# Shaping a nanobody against a bacterial nucleotidyltransferase

The target is a bacterial nucleotidyltransferase, possibly one domain of it. Its site is a mostly helical surface with an adjoining loop, mixing hydrophobic patches with polar and charged side chains.

Target sequence: MRPETLVRDYRAACDKLAAAMRKKDPSELERAGAIQYFELAFELGWKACKAKAEELGLTEVRSPRAALREAMAQKWIRDETRWLEMLEARNRMAHVYSAEQALEVFGRLADFSRALGQLAQALEGLAETK

Starting nanobody: QVQLQESGGGLVQPGGSLRLSCAASGRSISLSVMSWFRQAPGKEREFVAVALGISGMKFYADSVQGRFTVSRDDAKNTVYLQMNSLKPEDTAVYYCAILAIEEGFNFKVYWGQGTQVTVSA

This is the structural model for those sequences.
């Protein structure tokens, strides 16, 4: 997929997550939707990083963890701790079984949304300089 | 357009089991949020269970945790609700709902027509 298309779709997913996080007193379905937007944005984000790295001749970005490492090296992200938390949350989601556990995941999404938006801005800045 | 068809409801004794199915048509349900809700007489529709499309994350209302299991079969475009250890309090019309991603990453909710579950001696 072309990097411009990936970055555009990534920004769109980030915007939807941010909008979902502004909803007051969300229903269970709205919370599930917000978590789904996070999953989508996270997948698009690391794939956008991969595509940008490939434009730079870097071919070793083959996983979310490798994408995080490269994004840090390229200074596309600044908050390593938040991104490691997102990776852990993404990896644990298949094991969430209760409304209480889902609320814990949901409670992290506002911070995650901000970190995802910062990467979107950085990648958009790269597109403008090309 | 998504159309949802529930089936599997019926009359069952306390302690019994039922398996509900919800077949989707019109588009693939992969990546969609699939959920079950129920509405008892005189009460508002309430959440029962959800299965997310990307991670497979599942969660349940406290009242059904440990007794109900949601599952999905994306190849058959179908979601299921296995209901065990049924109680009279589980008597309700059960609705399948999906949260589908539309153009522009907007969610749109689609509801099924419902299937009656009655738990009585």
């Amino acid at each position: 997929m072309r990097p411009e298309t990936l970055v555009r779709d990534y920004r769109a997913a980030c915007d939807k997550l941010a909008a979902a996080m502004r909803k007051k007193d969300p229903s269970e379905l709205e919370r599930a939707g917000a978590i789904q937007y996070f999953e989508l944005a996270f997948e698009l984000g690391w794939k956008a990083c991969k595509a940008k790295a490939e434009e730079l001749g870097l071919t070793e970005v083959r996983s979310p963890r490798a994408a995080l490492r490269e994004a840090m090296a390229q200074k596309w992200i600044r908050d390593e701790t938040r991104w490691l938390e997102m990776l852990e949350a993404r990896n644990r989601m298949a094991h969430v079984y209760s409304a209480e556990q889902a609320l814990e995941v949901f409670g992290r999404l506002a911070d995650f949304s901000r970190a995802l938006g910062q990467l979107a801005q950085a990648l958009e800045g790269l597109a403008e300089t090309k | 357009q998504v159309q949802l068809q529930e089936s599997g409801g019926g009359l069952v004794q306390p302690g019994g089991s039922l398996r509900l199915s919800c077949a989707a048509s019109g588009r693939s349900i992969s990546l969609s949020v699939m959920s079950w809700f129920r509405q008892a007489p005189g009460k508002e529709r309430e959440f029962v269970a959800v299965a997310l499309g990307i991670s497979g994350m599942k969660f349940y209302a406290d009242s059904v945790q440990g007794r109900f299991t949601v599952s999905r079969d994306d190849a058959k475009n179908t979601v299921y609700l296995q209901m065990n250890s049924l109680k009279p309090e589980d008597t309700a019309v059960y609705y399948c709902a999906i949260l589908a991603i539309e153009e522009g990453f907007n969610f749109k909710v689609y509801w099924g027509q419902g299937t009656q579950v009655t738990v009585s001696a």

All structures and binding effects here are computed predictions, not experimental findings. Residues are numbered sequentially along each chain, without an antibody scheme. Each step edits the incumbent, the best binder so far, in its binding loops CDR1, CDR2 or CDR3.

## The loops around target Gln36 and Tyr37

Problem 1. Is the interaction likely to be reinforced by changing leucine 52 to aspartate, glycine 104 to glutamate and phenylalanine 107 to asparagine?

Solution. No, likely undermined severely. In the incumbent, Leu52 rests against target Ile35, Phe107 covers target Gly33, Gln36 and Tyr37, and Gly104 grazes target Lys16. The variant has no reliable placement, perhaps because two hydrophobic contacts turn polar.

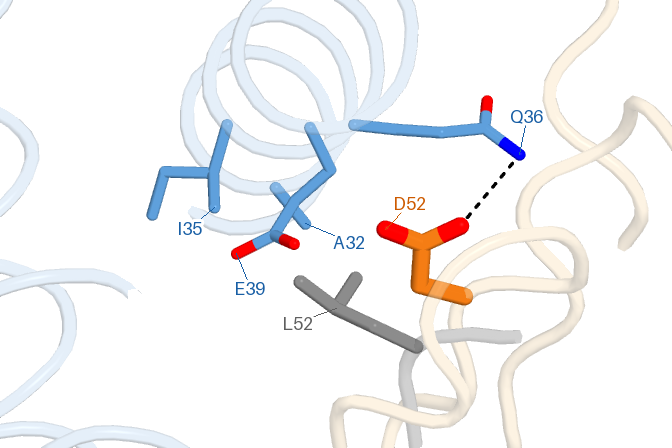
Leucine 52 to aspartate near target Ile35 and Glu39, with the old side chain gray, the new one orange and target residues blue. Dashes in these pictures mark polar contacts in a single prediction; the discussion ignores those that don't recur across predictions.

Problem 2. Are isoleucine 54 to arginine and leucine 99 to arginine positive, negative or null for affinity?

Solution. Negative, most likely. Of Ile54's contacts with target Gln36, Glu39 and Leu40, arginine keeps only Glu39. Binder Arg99 leaves target Leu29 for Gly33, Tyr37 and hydrogen bonds to Gln36, which apparently fail to repay the lost hydrophobic packing.

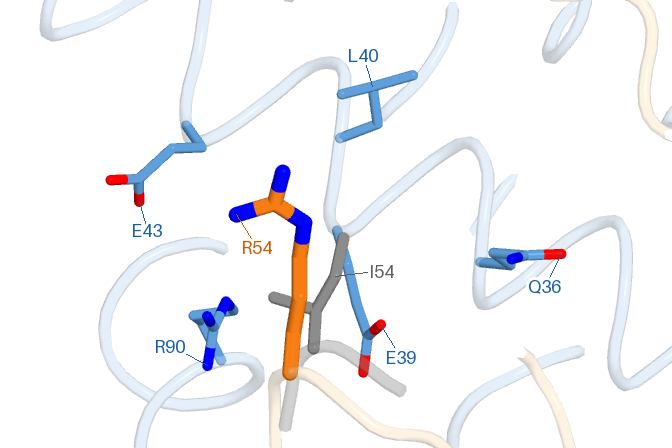
Isoleucine 54 to arginine near target Gln36, Glu39 and Leu40.

Problem 3. Would binding be better or worse after phenylalanine 105 to tyrosine and phenylalanine 107 to aspartate?

Solution. Worse, as predicted by the model. Binder Asp107 gains a salt bridge to target Lys16 but gives up Gly33 and Gln36. The ring at 105 moves from target Asp9, Ala12 and Leu40 to Asp15 and Ala19, and CDR2 also loses contacts.

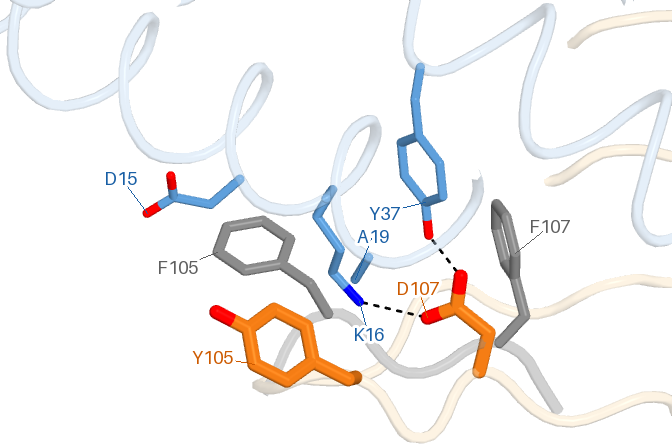
Phenylalanine 105 to tyrosine and phenylalanine 107 to aspartate near target Lys16 and Tyr37, with the old binder overlaid on the new pose.

Problem 4. Are leucine 31 to phenylalanine, serine 55 to proline and methionine 57 to tyrosine likely to reinforce the interaction?

Solution. No, they likely undermine it greatly, and no dependable complex emerges. Proline cannot donate the hydrogen bonds Ser55 makes to target Glu39. Tyrosine may also fit poorly where flexible Met57 nestles among target Ile35, Met93, Val96 and Ala102.

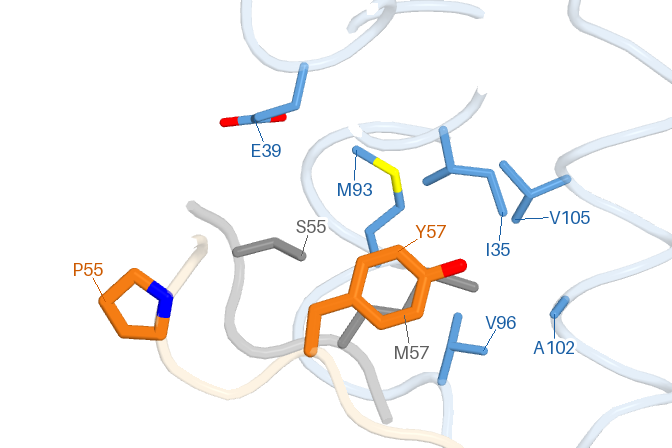
Methionine 57 to tyrosine and serine 55 to proline near target Glu39, Met93 and Val96.

Problem 5. How would you rate leucine 31 to valine, isoleucine 54 to leucine and phenylalanine 105 to leucine for affinity?

Solution. Null, most likely, so the incumbent stays. Binder Val31 retains the backbone hydrogen bond to target Gln36, and Leu54 keeps isoleucine's partners. Binder Leu105 still bonds to target Tyr37 while lying against Ala12, Ala13 and Lys16. These hydrophobic swaps seem tolerated.

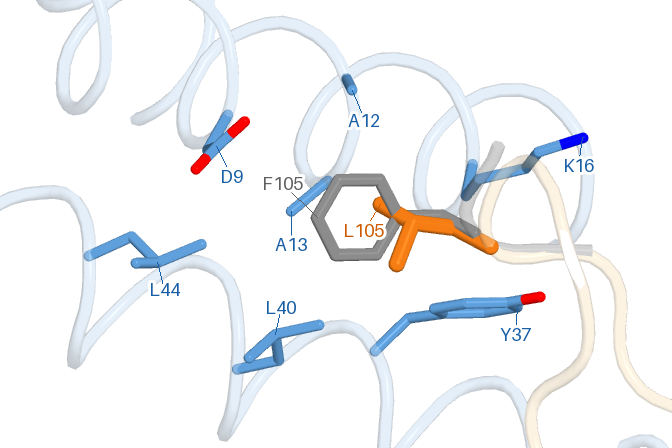
Phenylalanine 105 to leucine near target Ala12, Lys16 and Tyr37.

Problem 6. Would the nanobody bind better or worse after leucine 31 to isoleucine, leucine 52 to asparagine and leucine 99 to methionine?

Solution. Worse, the prediction suggests. Binder Ile31 keeps its backbone bond, and Met99 adds target Gly33. Binder Asn52 trades packing against target Ile35 for a hydrogen bond to Glu39, which loses its backbone bond with binder Ser55, plausibly a poor exchange.

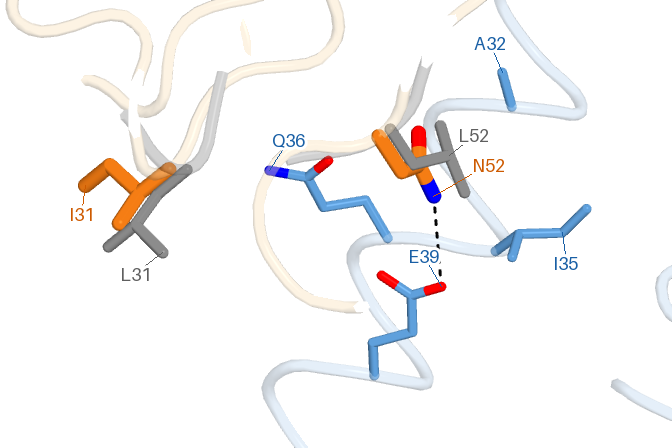
Leucine 52 to asparagine and leucine 31 to isoleucine near target Ile35, Gln36 and Glu39.

Problem 7. Is the interaction likely to be reinforced by valine 33 to serine, leucine 52 to valine and methionine 57 to arginine?

Solution. No, likely undermined badly, with no trustworthy pose. The edits shrink the side chains meeting target Gln36 and Ile35 and bring a charge to the hydrophobic patch around target Met93, where burying it could be costly.

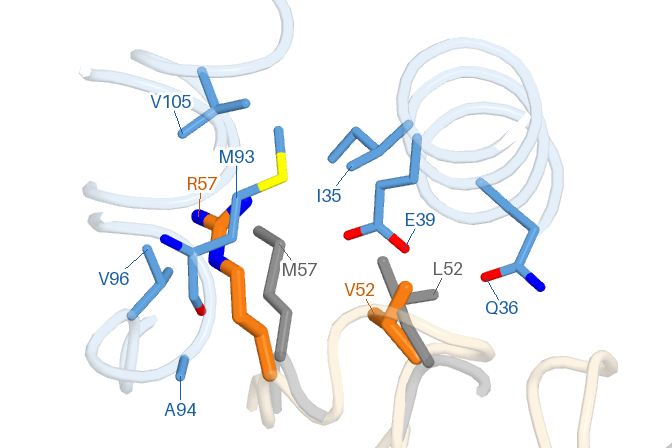
Methionine 57 to arginine and leucine 52 to valine near target Ile35 and Met93, with the variant overlaid on the earlier pose.

Problem 8. Are serine 32 to proline, leucine 52 to proline and lysine 58 to asparagine positive, negative or null for affinity?

Solution. Strongly negative, most likely, and the variant cannot be placed with confidence. Binder Ser32 and Lys58 have little target contact to lose, whereas Leu52 meets target Ile35. Two prolines may also distort the loops.

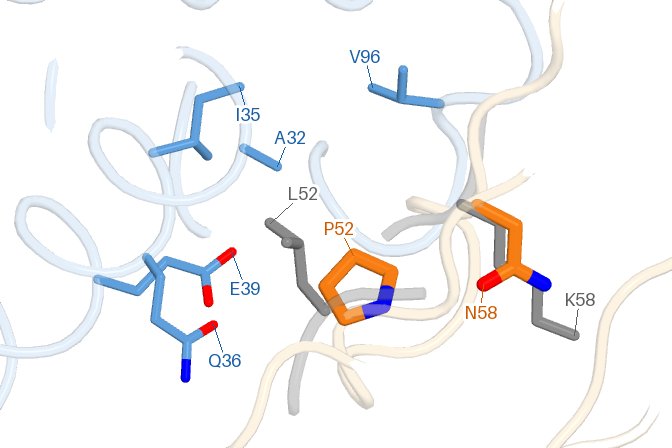
Leucine 52 to proline and lysine 58 to asparagine near target Ile35 and Val96, with the variant overlaid on the earlier pose.

Problem 9. Would binding be better or worse after methionine 34 to alanine and phenylalanine 107 to leucine?

Solution. Better, by prediction, and both edits enter the incumbent. Binder Leu107 keeps target Gly33 and Tyr37 but releases Gln36, which gains a backbone bond with binder Leu99 and loses one with Leu31. Position 34 makes no steady contact either way, though it could act indirectly, so neither edit earns sole credit.

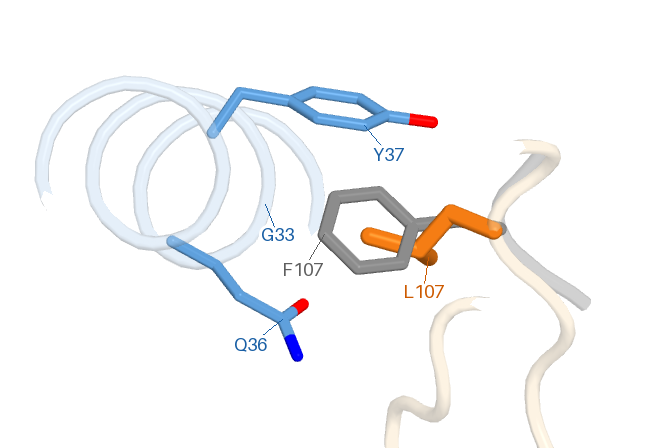
Phenylalanine 107 to leucine near target Gly33, Gln36 and Tyr37.

## CDR2 between target Glu39 and the Tyr97 loop

Problem 10. Are valine 33 to alanine, leucine 52 to valine and asparagine 106 to aspartate likely to reinforce the interaction?

Solution. No, they likely leave it as is, and they are not kept. Binder Ala33 meets target Gln36 through a backbone bond, and Val52 still reaches target Ile35 and Glu39. Binder Asp106 turns a hydrogen bond with target Lys16 into a salt bridge, without evident net benefit.

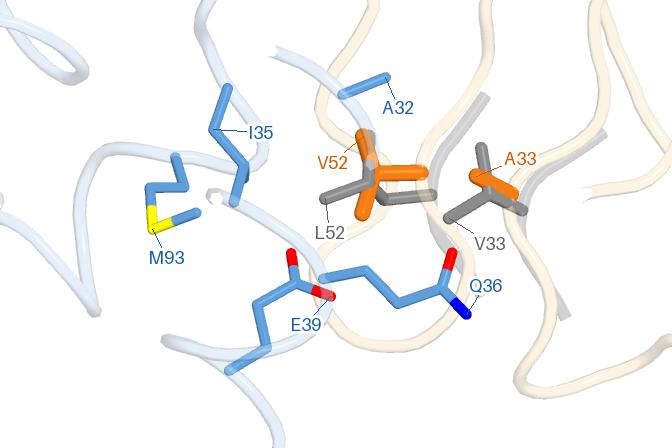
Leucine 52 to valine and valine 33 to alanine near target Ile35, Gln36 and Glu39.

Problem 11. How would you rate isoleucine 54 to arginine, methionine 57 to valine and glycine 104 to glutamine for affinity?

Solution. Negative, most likely. Binder Arg54 pairs with target Glu43, but the short Val57 retains only target Met93, losing Ile35, Val96, Ala102 and Val105. That loss probably outweighs the salt bridge. Binder position 104 still only brushes target Lys16.

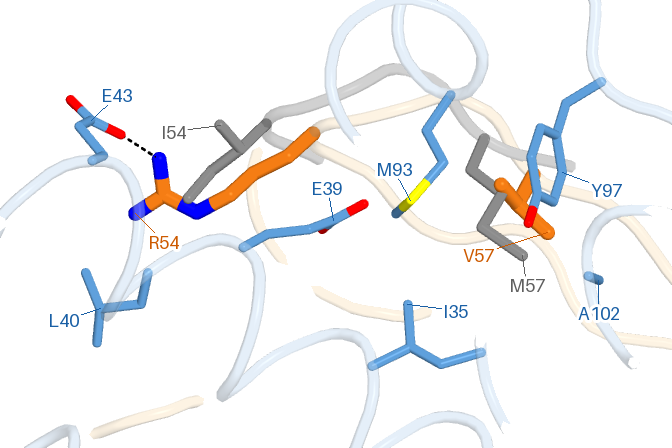
Methionine 57 to valine and isoleucine 54 to arginine near target Ile35, Glu43 and Met93.

Problem 12. Would binding be better or worse after phenylalanine 59 to serine and leucine 107 to phenylalanine?

Solution. Worse, as modelled. Binder Phe59 lies across target Ser98, Ala99 and Ala102, which serine hardly reaches. Restoring Phe107 recovers its original contacts, while binder Leu99 loses its bond to target Gln36. Either edit could contribute.

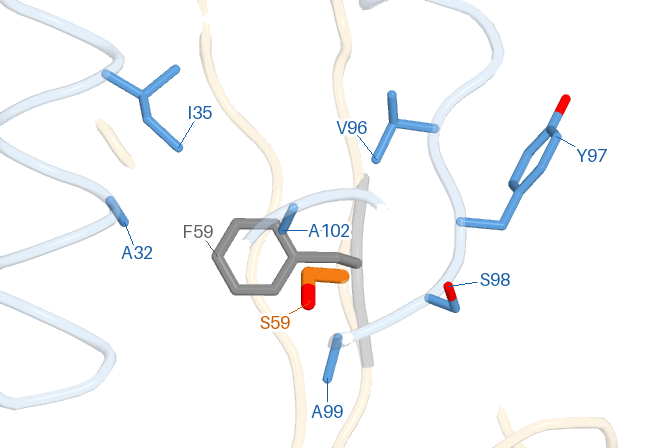
Phenylalanine 59 to serine near target Ser98, Ala99 and Ala102.

Problem 13. Is the interaction likely to be reinforced by valine 33 to proline, isoleucine 54 to phenylalanine and serine 55 to glycine?

Solution. Yes, likely reinforced, and all three edits join the incumbent. In a shifted pose, binder Phe54 spans target Gln36, Glu39, Leu40 and Glu43, with a backbone bond to Gln36, which binder Pro33 also touches. Gly55 forfeits serine's bonds to target Glu39. The broad ring may repay that loss, perhaps helped by glycine's flexibility.

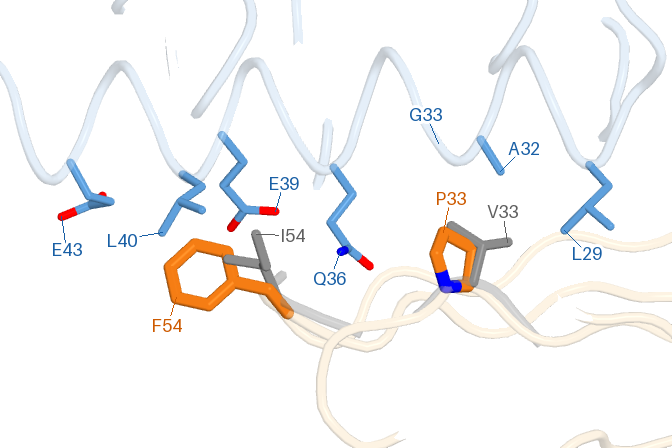
Isoleucine 54 to phenylalanine and valine 33 to proline near target Gln36, Leu40 and Glu43, with the old binder overlaid on the new pose.

## CDR1 and CDR2 at target Ala32 and Gln36

Problem 14. Are serine 30 to glycine, leucine 52 to valine and lysine 108 to tyrosine positive, negative or null for affinity?

Solution. Strongly negative, most likely. Binder positions 30 and 108 make no lasting contact, while Val52 exchanges target Gln36 for Ile35. The pose moves, and binder Leu31, Gly53 and Phe54 all lose backbone bonds to target Gln36, a plausible cause.

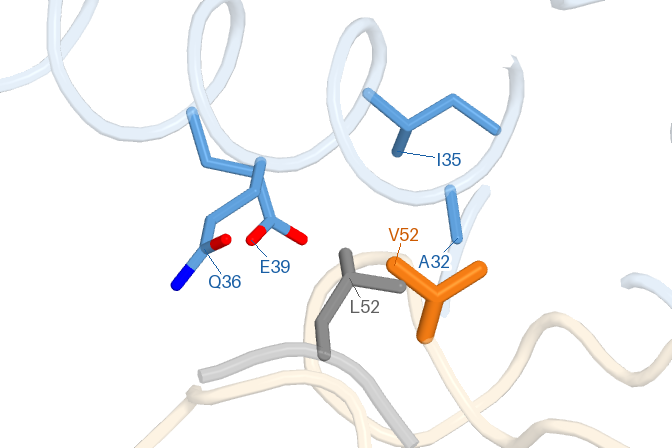
Leucine 52 to valine near target Ala32, Ile35 and Gln36.

Problem 15. Would binding be better or worse after serine 28 to threonine and leucine 52 to valine?

Solution. Much worse, by prediction. Binder position 28 stays off the interface and Val52 keeps target Ala32 and Gln36, but binder Phe54 loses its hold on Gln36. Valine is tolerated in step 10, so any cost seems to depend on its neighbours and the pose.

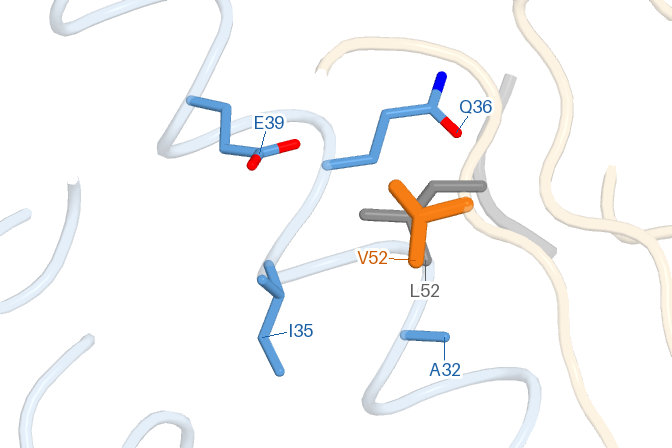
Leucine 52 to valine near target Ala32, Gln36 and Glu39.

Problem 16. Are proline 33 to valine, serine 35 to alanine and leucine 99 to proline likely to reinforce the interaction?

Solution. No, they likely undermine it sharply. Binder Val33 adds target Ala32, Ala35 nearly loses target Leu29, and Pro99 keeps target Leu29 but drops Glu30. These modest changes hardly explain the fall; removing one proline and adding another may reshape the loops.

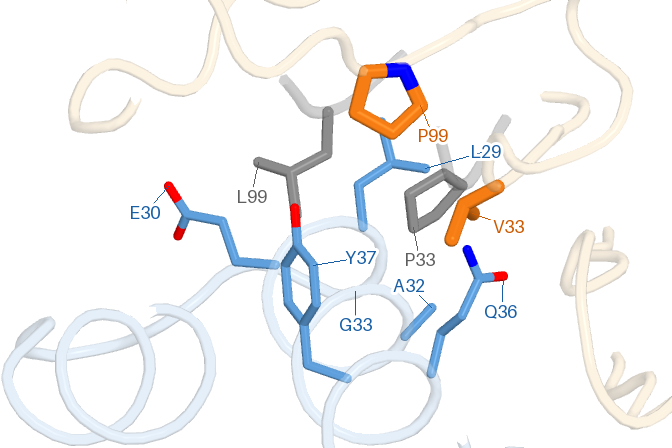
Proline 33 to valine and leucine 99 to proline near target Leu29, Glu30 and Gln36.

Problem 17. How would you rate proline 33 to valine and leucine 52 to phenylalanine for affinity?

Solution. Very negative, most likely. Binder Val33 still meets target Gln36, and Phe52 adds target Ile35 and Glu39. However, the pose shifts and binder Leu31 and Gly53 lose their backbone bonds to Gln36, so the extra packing may come at the expense of alignment.

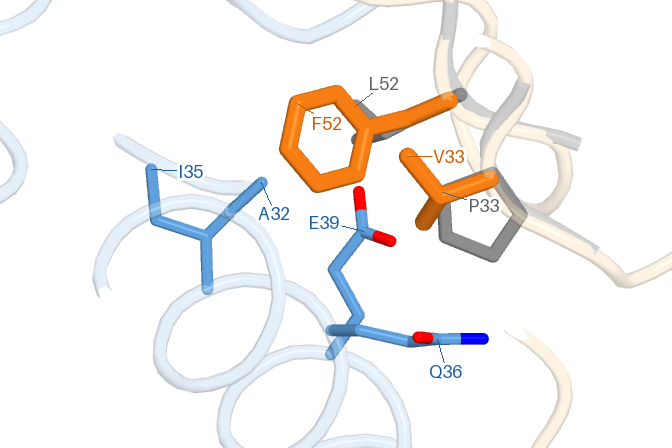
Leucine 52 to phenylalanine and proline 33 to valine near target Ile35 and Gln36, with the old binder overlaid on the new pose.

Problem 18. Would binding be better or worse after serine 28 to threonine and leucine 31 to asparagine?

Solution. Far worse, as computed. Binder Thr28 has no steady contact, and Asn31 preserves the backbone bond to target Gln36. Yet binder Phe54 loses its own bond to Gln36 and its packing against Glu39, suggesting an indirect effect.

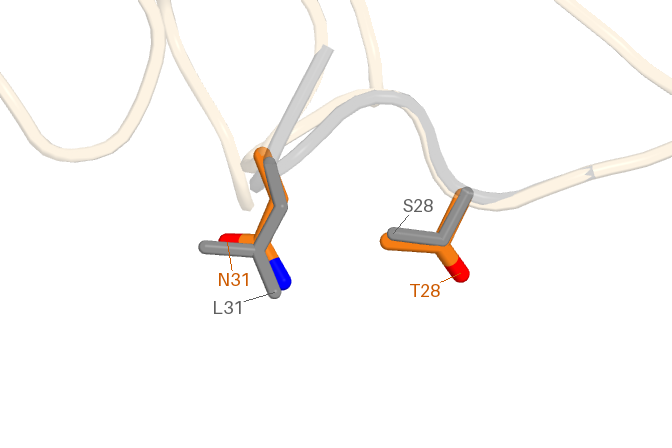
Leucine 31 to asparagine and serine 28 to threonine, with the old binder overlaid on the new pose.

## The whole interface

The best design comes from step 13 and is predicted to bind far better than the start. It carries Pro33, Ala34, Phe54, Gly55 and Leu107.

Final sequence: QVQLQESGGGLVQPGGSLRLSCAASGRSISLSPASWFRQAPGKEREFVAVALGFGGMKFYADSVQGRFTVSRDDAKNTVYLQMNSLKPEDTAVYYCAILAIEEGFNLKVYWGQGTQVTVSA

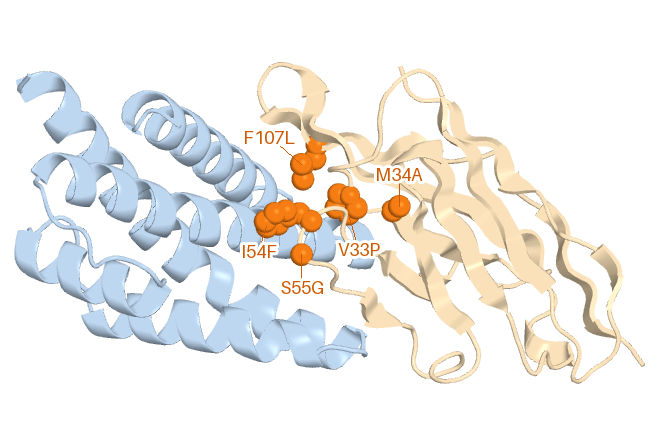
The final complex, with the target pale blue, the binder pale orange and side chains that differ from the start as orange spheres.

The predictions favor a binder that holds target Gln36 through backbone hydrogen bonds from positions 31, 53 and 54, surrounded by largely hydrophobic packing. In CDR2, that means leucine at 52, an aromatic ring at 54 reaching target Leu40, flexible methionine at 57 against target Ile35, Met93 and Val96, and phenylalanine at 59 along target Tyr97 to Ala102. Binder Phe37, Leu99 and Val109 cover target Leu29, while binder Ile101, Phe105 and Leu107 meet the helix bearing target Lys16. Pro33, Phe54 and Gly55 are favored as a group, as are Ala34 and Leu107.

The predictions disfavor combinations that put charged or polar side chains at binder positions 52, 54, 57, 99 or 107, shorten 57 or 59, or disturb Leu31, Pro33 or Leu52 once Phe54 is present. In these steps, a new salt bridge never makes up for lost packing.